Interviewer: The target is an Amphi-Trp domain-containing protein from Planctomycetota: MTESRSHAVRLTFAEEADLEDERLRETVLAAAHGIAERTGVELERVSIDDRRLEINVKGPQILSLGLAAELRRNTDQWHRDGRGVPLWIAPDPPRDDPGSDDP

The starting antibody Fv, numbered sequentially along each chain, is: VH: QVQLVQSGAEVKKPGASVKVSCKASGYTFTNDAMNWVRQAPRQGLEWMGMINPRNGETRYAQKFKDRVTMTRDTSTSTVYMELSSLRSEDTAVYYCARNLFKVLGFFPDYWGQGTLVTVSS VL: DIVMTQTPLSLSVTPGQPASISCRSSESLLDSDGYSLLYWYLHKPGQPPQLLIYLASRRFSGVPDRFSGSGSGTDFTLKISRVEAEDVGVYYCMQSLEYPYTFGGGTKVEIK

Folding the sequences together gives this model.
Amino acid sequence: MTESRSHAVRLTFAEEADLEDERLRETVLAAAHGIAERTGVELERVSIDDRRLEINVKGPQILSLGLAAELRRNTDQWHRDGRGVPLWIAPDPPRDDPGSDDP
Amino acid sequence: QVQLVQSGAEVKKPGASVKVSCKASGYTFTNDAMNWVRQAPRQGLEWMGMINPRNGETRYAQKFKDRVTMTRDTSTSTVYMELSSLRSEDTAVYYCARNLFKVLGFFPDYWGQGTLVTVSS
Amino acid sequence: DIVMTQTPLSLSVTPGQPASISCRSSESLLDSDGYSLLYWYLHKPGQPPQLLIYLASRRFSGVPDRFSGSGSGTDFTLKISRVEAEDVGVYYCMQSLEYPYTFGGGTKVEIK
């Protein structure tokens, strides 16, 4: 098992999330990087496209799942506290094989 | 590169206390909860509690709540677990272990080497 | 506290034969995202516990594919499809849904 494999995970923004608001996008991206810096997890890519946040994390799959779950909890709480509505809907199912989600 | 180095083995008499240390390196000490888990021959693995090194906040398993105290020293990146009123059933190997993520709960990807505490008359 | 009940207490297994270990929790271990926060560890004397299975069914990196986990909610199973000599030790389930985190009582696996 190679530790250099990456695993993708996606979070889908709730309809109530205003993605035209640049502050929202900036806060979410900064939160992802903040968790990575705290934990030492290596982010290969984090991006927002088509109402989805996609996170690619180097290493075992548990790292991508853990980072995404912590990000979801923290940012959903922040958004509910400030806007009174959810930020996220259900996450996409994680994959054991990165092939279909990788280029 | 994360290292958790624990203090050495101890032999104690019933009724005494023991204080085990766990020195952390290779990460920012104040960011992640530190857990204490013990393994006793007849009781198996038991989570004893955790300490948040940033603010010193603790959570203890009910079984140990009246006898355990966890503390930290941020200047030396060290956590301590003190267990009082020792009994023979407290003979165990005591481990410190770091949480990695808060939302997936306890995930001990980094453990100390263990500290044997023997309680004998 | 969430009580984790593990059966059997011990298994004596002929090499190459399967083994199955059950773990039941007193409360559902499902988190808000639908993951079961249930972990399987193998403990050998002189070593820290080794993580085998996380989130009920996912093998940790480097764990052989003869190990599999299943279950959701309150009922969980660890299976070893072909027990080998290196698999000897005490197996524990653990929940991390809420503090205090709790372990099952353990299942000792031996080669007969």

Designer: All structures and binding changes here are computed predictions, not measurements.

Interviewer: Characterise the effect of heavy-chain F101L, V103G and F107Q on binding.

Designer: Unfavourable: predicted binding suffers. Heavy-chain F101 lies against target T39, V41, L63, G66 and L67, V103 against target A69, E70 and R73, and F107 against target I62. The variant cannot be placed reliably, but stripping nonpolar surface from these mostly helical contacts is a plausible cause.

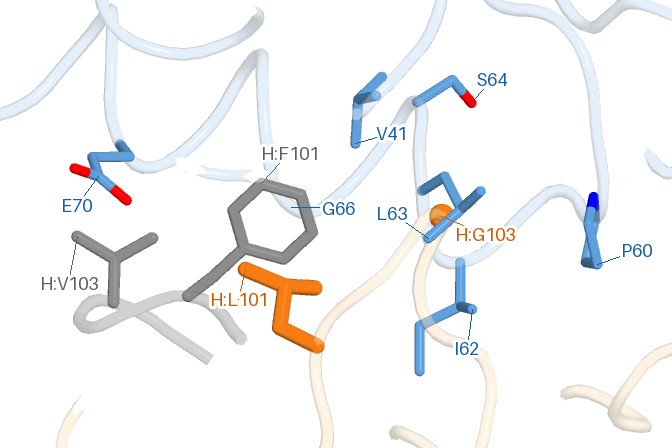
Heavy-chain F101L and V103G overlaid on the earlier pose, with old side chains gray, new ones orange and target residues, including L63, G66 and E70, blue. Here and below, any dashes link polar atoms that lie close in one sampled model; the text follows the consensus of the predictions, so the two can differ.

Interviewer: Do just heavy-chain F101L and F107Q give better affinity than the start has?

Designer: No, far poorer predicted affinity, with no dependable pose. Losing the rings beside target L63 and I62 may be responsible. The contacts don't explain why keeping heavy-chain V103 makes matters worse.

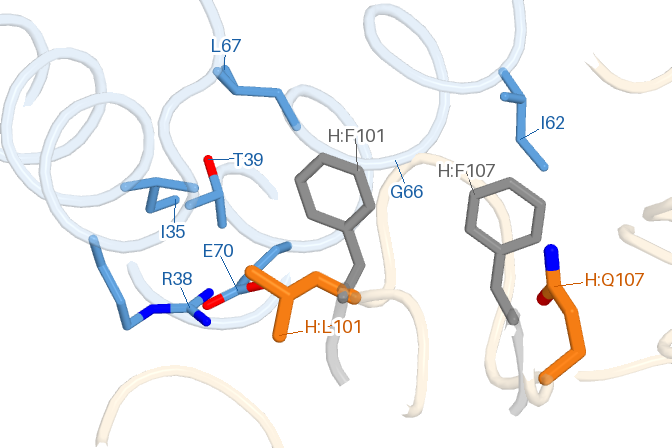
Heavy-chain F101L and F107Q overlaid on the earlier pose, near target T39, I62 and L67.

Interviewer: Suppose heavy-chain F107L comes in with light-chain D33Q and R58V. What happens?

Designer: Binding is predicted to improve, and this becomes the working design. Heavy-chain L107 still touches target I62. Light-chain Q33 trades a salt bridge with target R72 for hydrogen bonds to that arginine and the target's A69 backbone. Light-chain V58 gives up a hydrogen bond to target Q61, keeps target L65 and reaches P94. No single replacement can take the credit here.

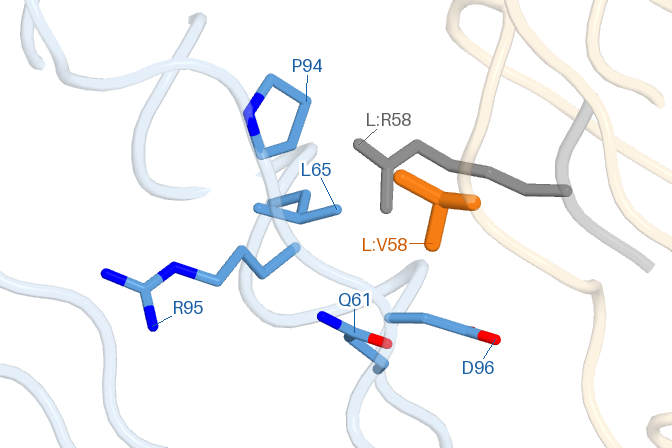
Light-chain R58V beside target Q61, L65 and P94.

Interviewer: Assess whether reverting two positions, with heavy-chain L107F and light-chain Q33D, gains or loses affinity.

Designer: It is expected to gain. Heavy-chain F107 meets target I62 as the leucine does, while light-chain D33 recovers its salt bridge with target R72 and its contact with P91. This new working design differs from the start only by light-chain R58V, so that replacement helps by itself. Compact, nonpolar valine may suit the ring of target P94 better than a long, charged arginine.

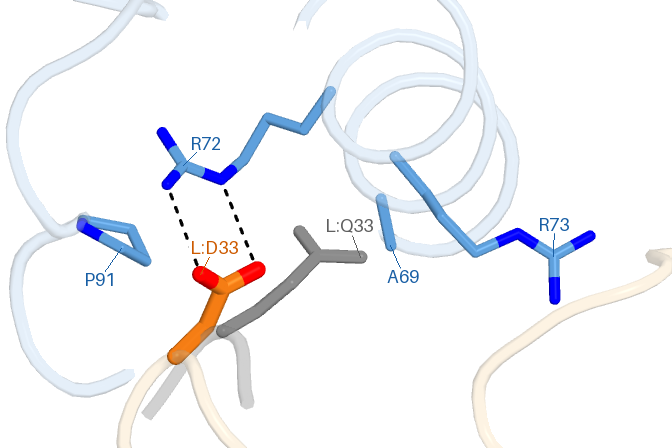
Light-chain Q33D beside target A69, R72 and P91.

Interviewer: Are light-chain D33N and L55Y a gain or a loss, in your view?

Designer: Seemingly a large loss, and the prediction settles on no pose. Asparagine lacks the charge that pairs with target R72, and tyrosine may crowd target P94, where the leucine rests. Either could be to blame.

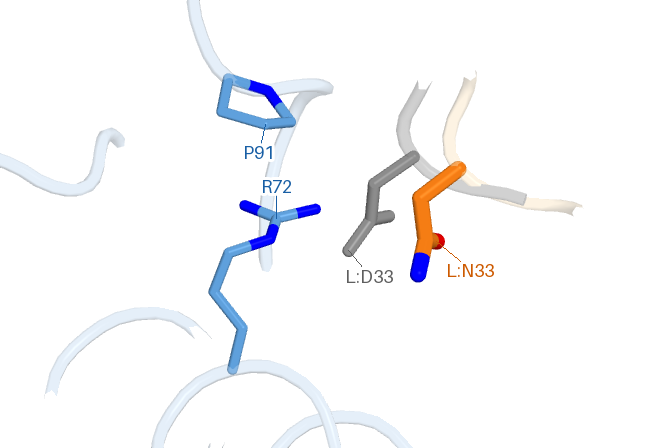
Light-chain D33N overlaid on the earlier pose, near target R72 and P91.

Interviewer: What is the effect of heavy-chain F101L and F107L with light-chain R59K?

Designer: Very unfavourable for modelled binding, with the new placement uncertain. Both aromatic rings go, as does light-chain R59, which forms a salt bridge and a backbone hydrogen bond with target D96. Lysine keeps the charge but may not reproduce arginine's geometry.

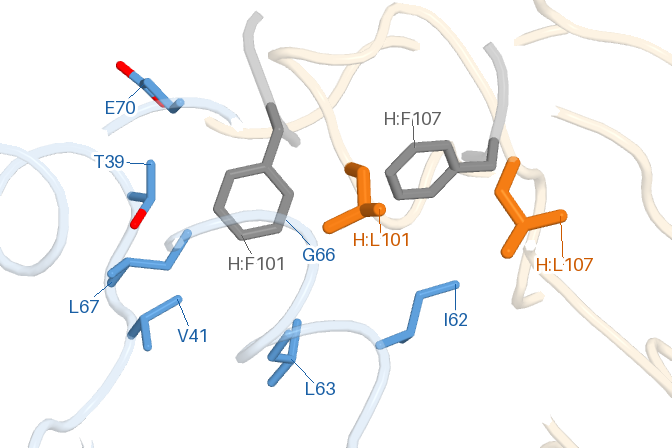
Heavy-chain F101L and F107L near target T39, I62 and L63.

Interviewer: Do heavy-chain D32S and F101Y with light-chain R59K beat the working design?

Designer: No, computed affinity is much poorer. Serine removes heavy-chain D32's salt bridge with target R38, tyrosine brings a hydroxyl to the greasy patch around target L63, and lysine alters the partner of target D96. Without a trustworthy pose, these remain possible causes.

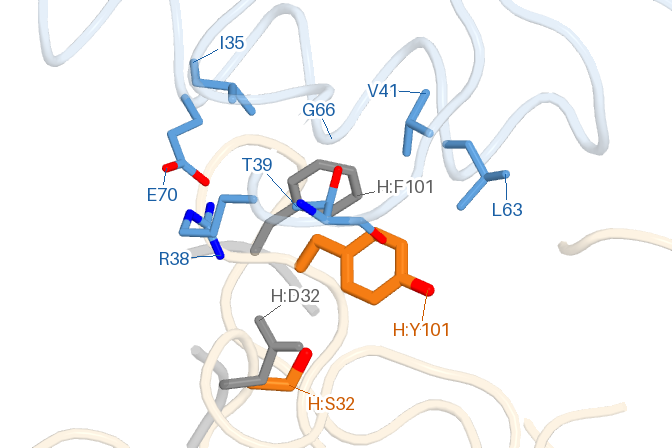
Heavy-chain F101Y and D32S overlaid on the earlier pose, near target R38, T39 and L63.

Interviewer: Suppose the replacements are heavy-chain F101I and K102F.

Designer: Binding is predicted to weaken sharply, leaving no clear pose. Heavy-chain K102 lies against target R38 and E70 and makes backbone hydrogen bonds with E70 and R73. Despite the nearby arginine, its positive charge may suit the glutamate. Branched isoleucine may also fill the space of heavy-chain F101 poorly.

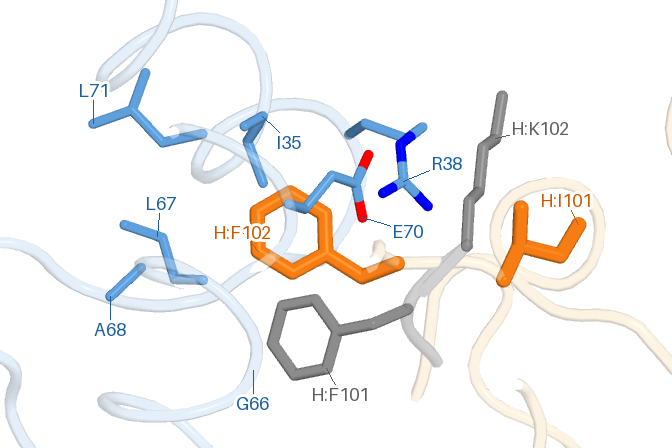
Heavy-chain K102F and F101I overlaid on the earlier pose, near target R38, L67 and E70.

Interviewer: Is heavy-chain F101G with K102F likely to gain or lose affinity?

Designer: It is expected to lose heavily. Glycine leaves no side chain to cover target L63, G66 and L67, and a phenylalanine one position along apparently cannot stand in. The new contacts are uncertain.

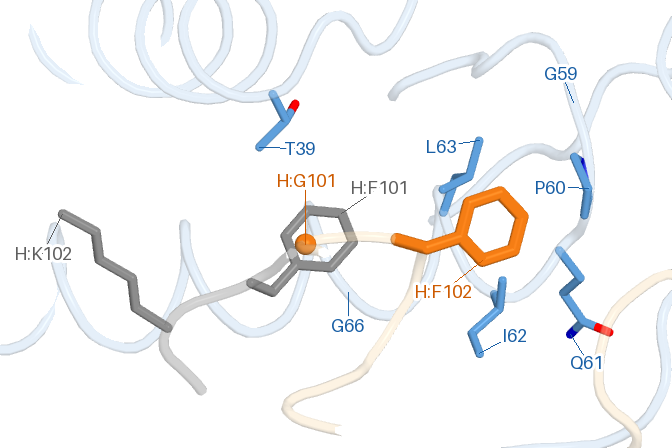
Heavy-chain F101G and K102F overlaid on the earlier pose, near target T39, L63 and G66.

Interviewer: Gain or loss for heavy-chain L100Q and K102G with light-chain Y35V?

Designer: A large predicted loss, with no reliable placement. Heavy-chain L100 rests on target T39, and light-chain Y35 on target P91 and P94. Glutamine adds polarity, valine removes a ring suited to prolines, and glycine may loosen the heavy-chain loop. Any could contribute.

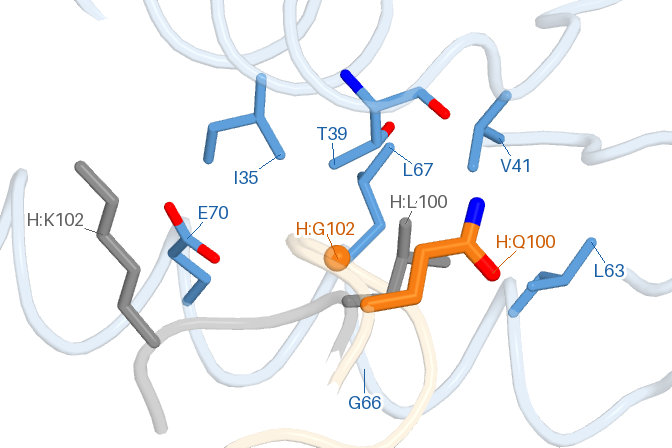
Heavy-chain K102G and L100Q overlaid on the earlier pose, near target T39 and E70.

Interviewer: Characterise the effect of light-chain F60Y.

Designer: Neutral: modelled binding is about the same. Either ring touches target I62, and the hydroxyl appears to add nothing. The working design keeps phenylalanine.

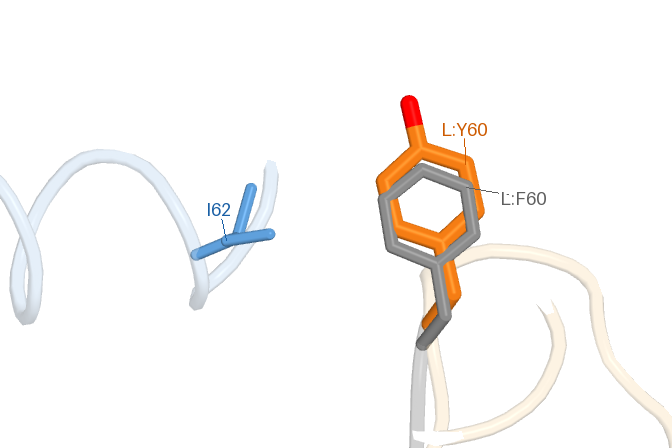
Light-chain F60Y beside target I62.

Interviewer: Does heavy-chain F107K with light-chain Y54W and S57G give better affinity?

Designer: No, far poorer in the prediction, and the pose is unresolved. Light-chain Y54 touches target I62 and L65 and hydrogen-bonds to the I62 backbone, whereas light-chain S57 only grazes target P94 and D96. Tryptophan may disrupt that bond, and lysine would put a charge beside the nonpolar isoleucine.

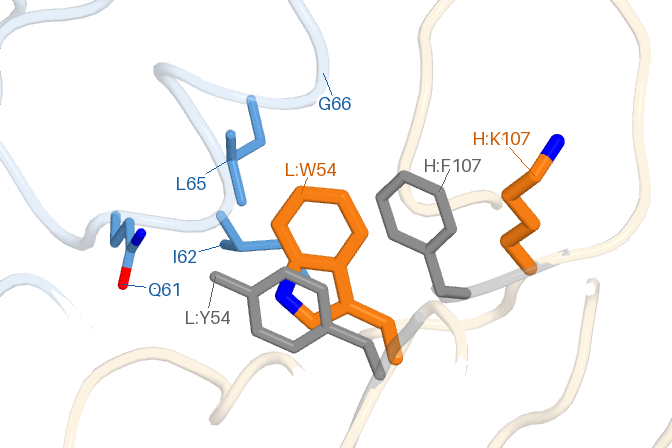
Light-chain Y54W and heavy-chain F107K overlaid on the earlier pose, near target I62 and L65.

Interviewer: What would happen with heavy-chain F107P and light-chain Y54E?

Designer: Binding is expected to weaken. Both new residues touch target I62, but the tyrosine's hydrogen bond and its contact with target L65 disappear. The binder shifts: heavy-chain D32 and L100 lose their hold on target R38 and T39, while heavy-chain M50 and R54 reach target P98 and D101. That also puts heavy-chain R54 near the like charge of target R38.

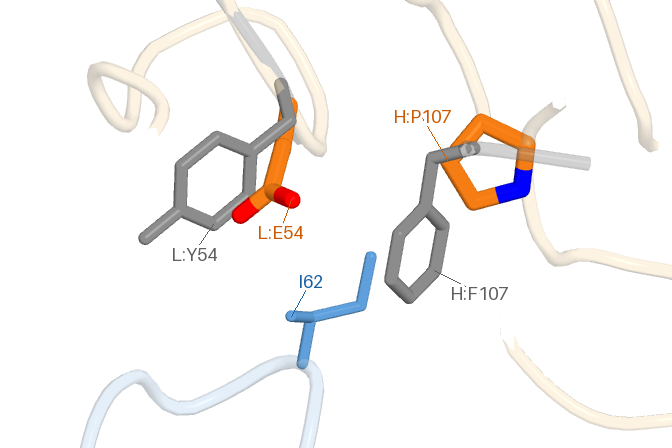
Light-chain Y54E and heavy-chain F107P beside target I62, with the old binder overlaid on the new pose.

Interviewer: Assess heavy-chain N31D with F101Y.

Designer: Likely a large loss of predicted affinity. Heavy-chain N31 touches target R38 and hydrogen-bonds to its backbone, and aspartate lacks asparagine's donor group. Tyrosine again brings a hydroxyl to a largely nonpolar patch. No firm pose separates these explanations.

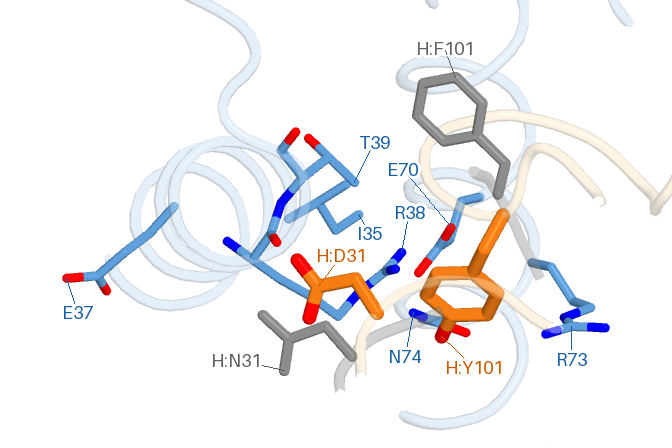
Heavy-chain F101Y and N31D overlaid on the earlier pose, near target I35, R38 and T39.

Interviewer: Is heavy-chain K102V with light-chain V58R and F60Y a gain or a loss?

Designer: A large computed loss, with the new contacts unclear. It removes the lysine beside target E70 and the helpful valine against target P94 and R95. Light-chain F60Y is neutral alone, so suspicion falls on the other two.

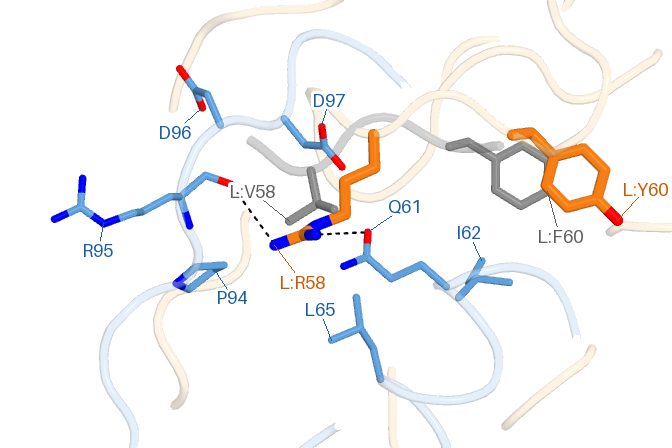
Light-chain V58R and F60Y near target I62, P94 and R95.

Interviewer: How do heavy-chain F101L and K102F with light-chain F60Y affect binding?

Designer: Unfavourably: predicted binding suffers greatly, and no convincing pose emerges. Losing both the ring against target L63 and L67 and the lysine against target E70 probably undermines the heavy-chain loop's fit.

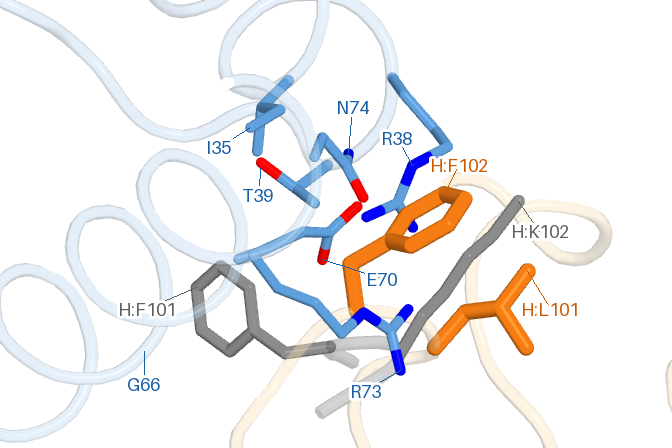
Heavy-chain F101L and K102F overlaid on the earlier pose, near target R38, G66 and E70.

Interviewer: Do heavy-chain K102F and light-chain F60Y alone improve on the working design?

Designer: No, modelled affinity is far poorer. Neither new residue keeps a stable hold on the target, and heavy-chain N31 and D32 let go of target R38. New contacts, such as heavy-chain L100 on target I62, don't compensate. Given the neutral round with light-chain F60Y, the lysine replacement is the likelier cause.

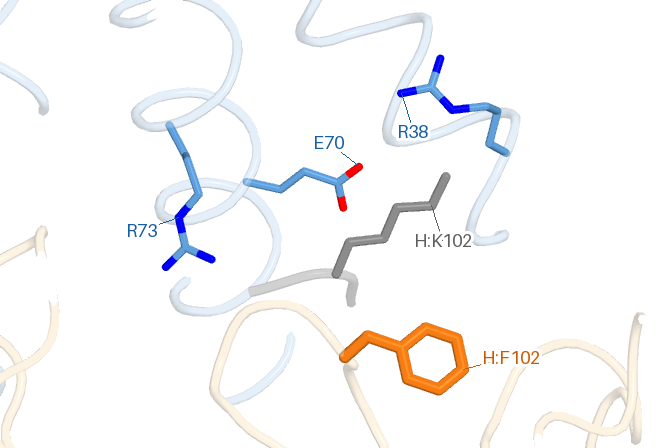
Heavy-chain K102F with target R38, E70 and R73.

Interviewer: Suppose heavy-chain D32L is introduced. What happens to binding?

Designer: It is predicted to improve greatly, making this the working design. The salt bridge with target R38 gives way to leucine resting against target T39, and light-chain V58 picks up target D96. Nonpolar packing may be worth more here than a charge pair that must shed water to form.

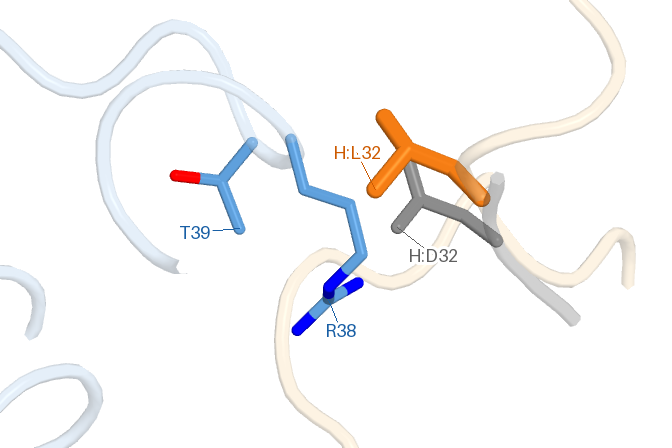
Heavy-chain D32L beside target R38 and T39.

Interviewer: Which design ranks best overall?

Designer: The one carrying heavy-chain D32L and light-chain R58V, which ranks far above the start and has a confidently predicted interface: VH: QVQLVQSGAEVKKPGASVKVSCKASGYTFTNLAMNWVRQAPRQGLEWMGMINPRNGETRYAQKFKDRVTMTRDTSTSTVYMELSSLRSEDTAVYYCARNLFKVLGFFPDYWGQGTLVTVSS VL: DIVMTQTPLSLSVTPGQPASISCRSSESLLDSDGYSLLYWYLHKPGQPPQLLIYLASVRFSGVPDRFSGSGSGTDFTLKISRVEAEDVGVYYCMQSLEYPYTFGGGTKVEIK

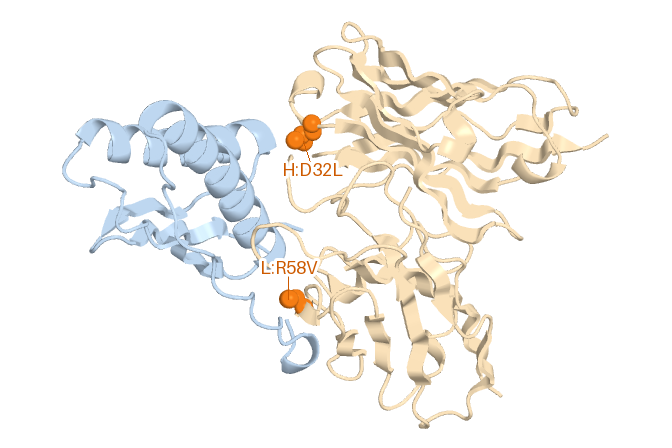
The whole complex, with the target pale blue, the binder pale orange, and heavy-chain L32 and light-chain V58 as orange spheres.

Interviewer: What does this target want from a binder?

Designer: The predictions favor nonpolar cover for its helices: heavy-chain F101 on target I35, T39, L63, G66 and L67, heavy-chain L32 and L100 on target T39, and heavy-chain V103 and L104 around target A69. They favor aromatic rings at heavy-chain F107 and light-chain Y54 around target I62, and light-chain Y35, L55 and V58 along the target's P91 to P94 loop. Charges remain where they have partners: light-chain D33 with target R72, light-chain R59 with target D96, and heavy-chain K102 near target E70.

They discourage replacing heavy-chain F101 or K102, or light-chain Y54, since every variant doing so ranks lower, although each carries other replacements too. At heavy-chain 32 and light-chain 58, they favor leucine and valine over the starting charges, even at the cost of a salt bridge or a hydrogen bond.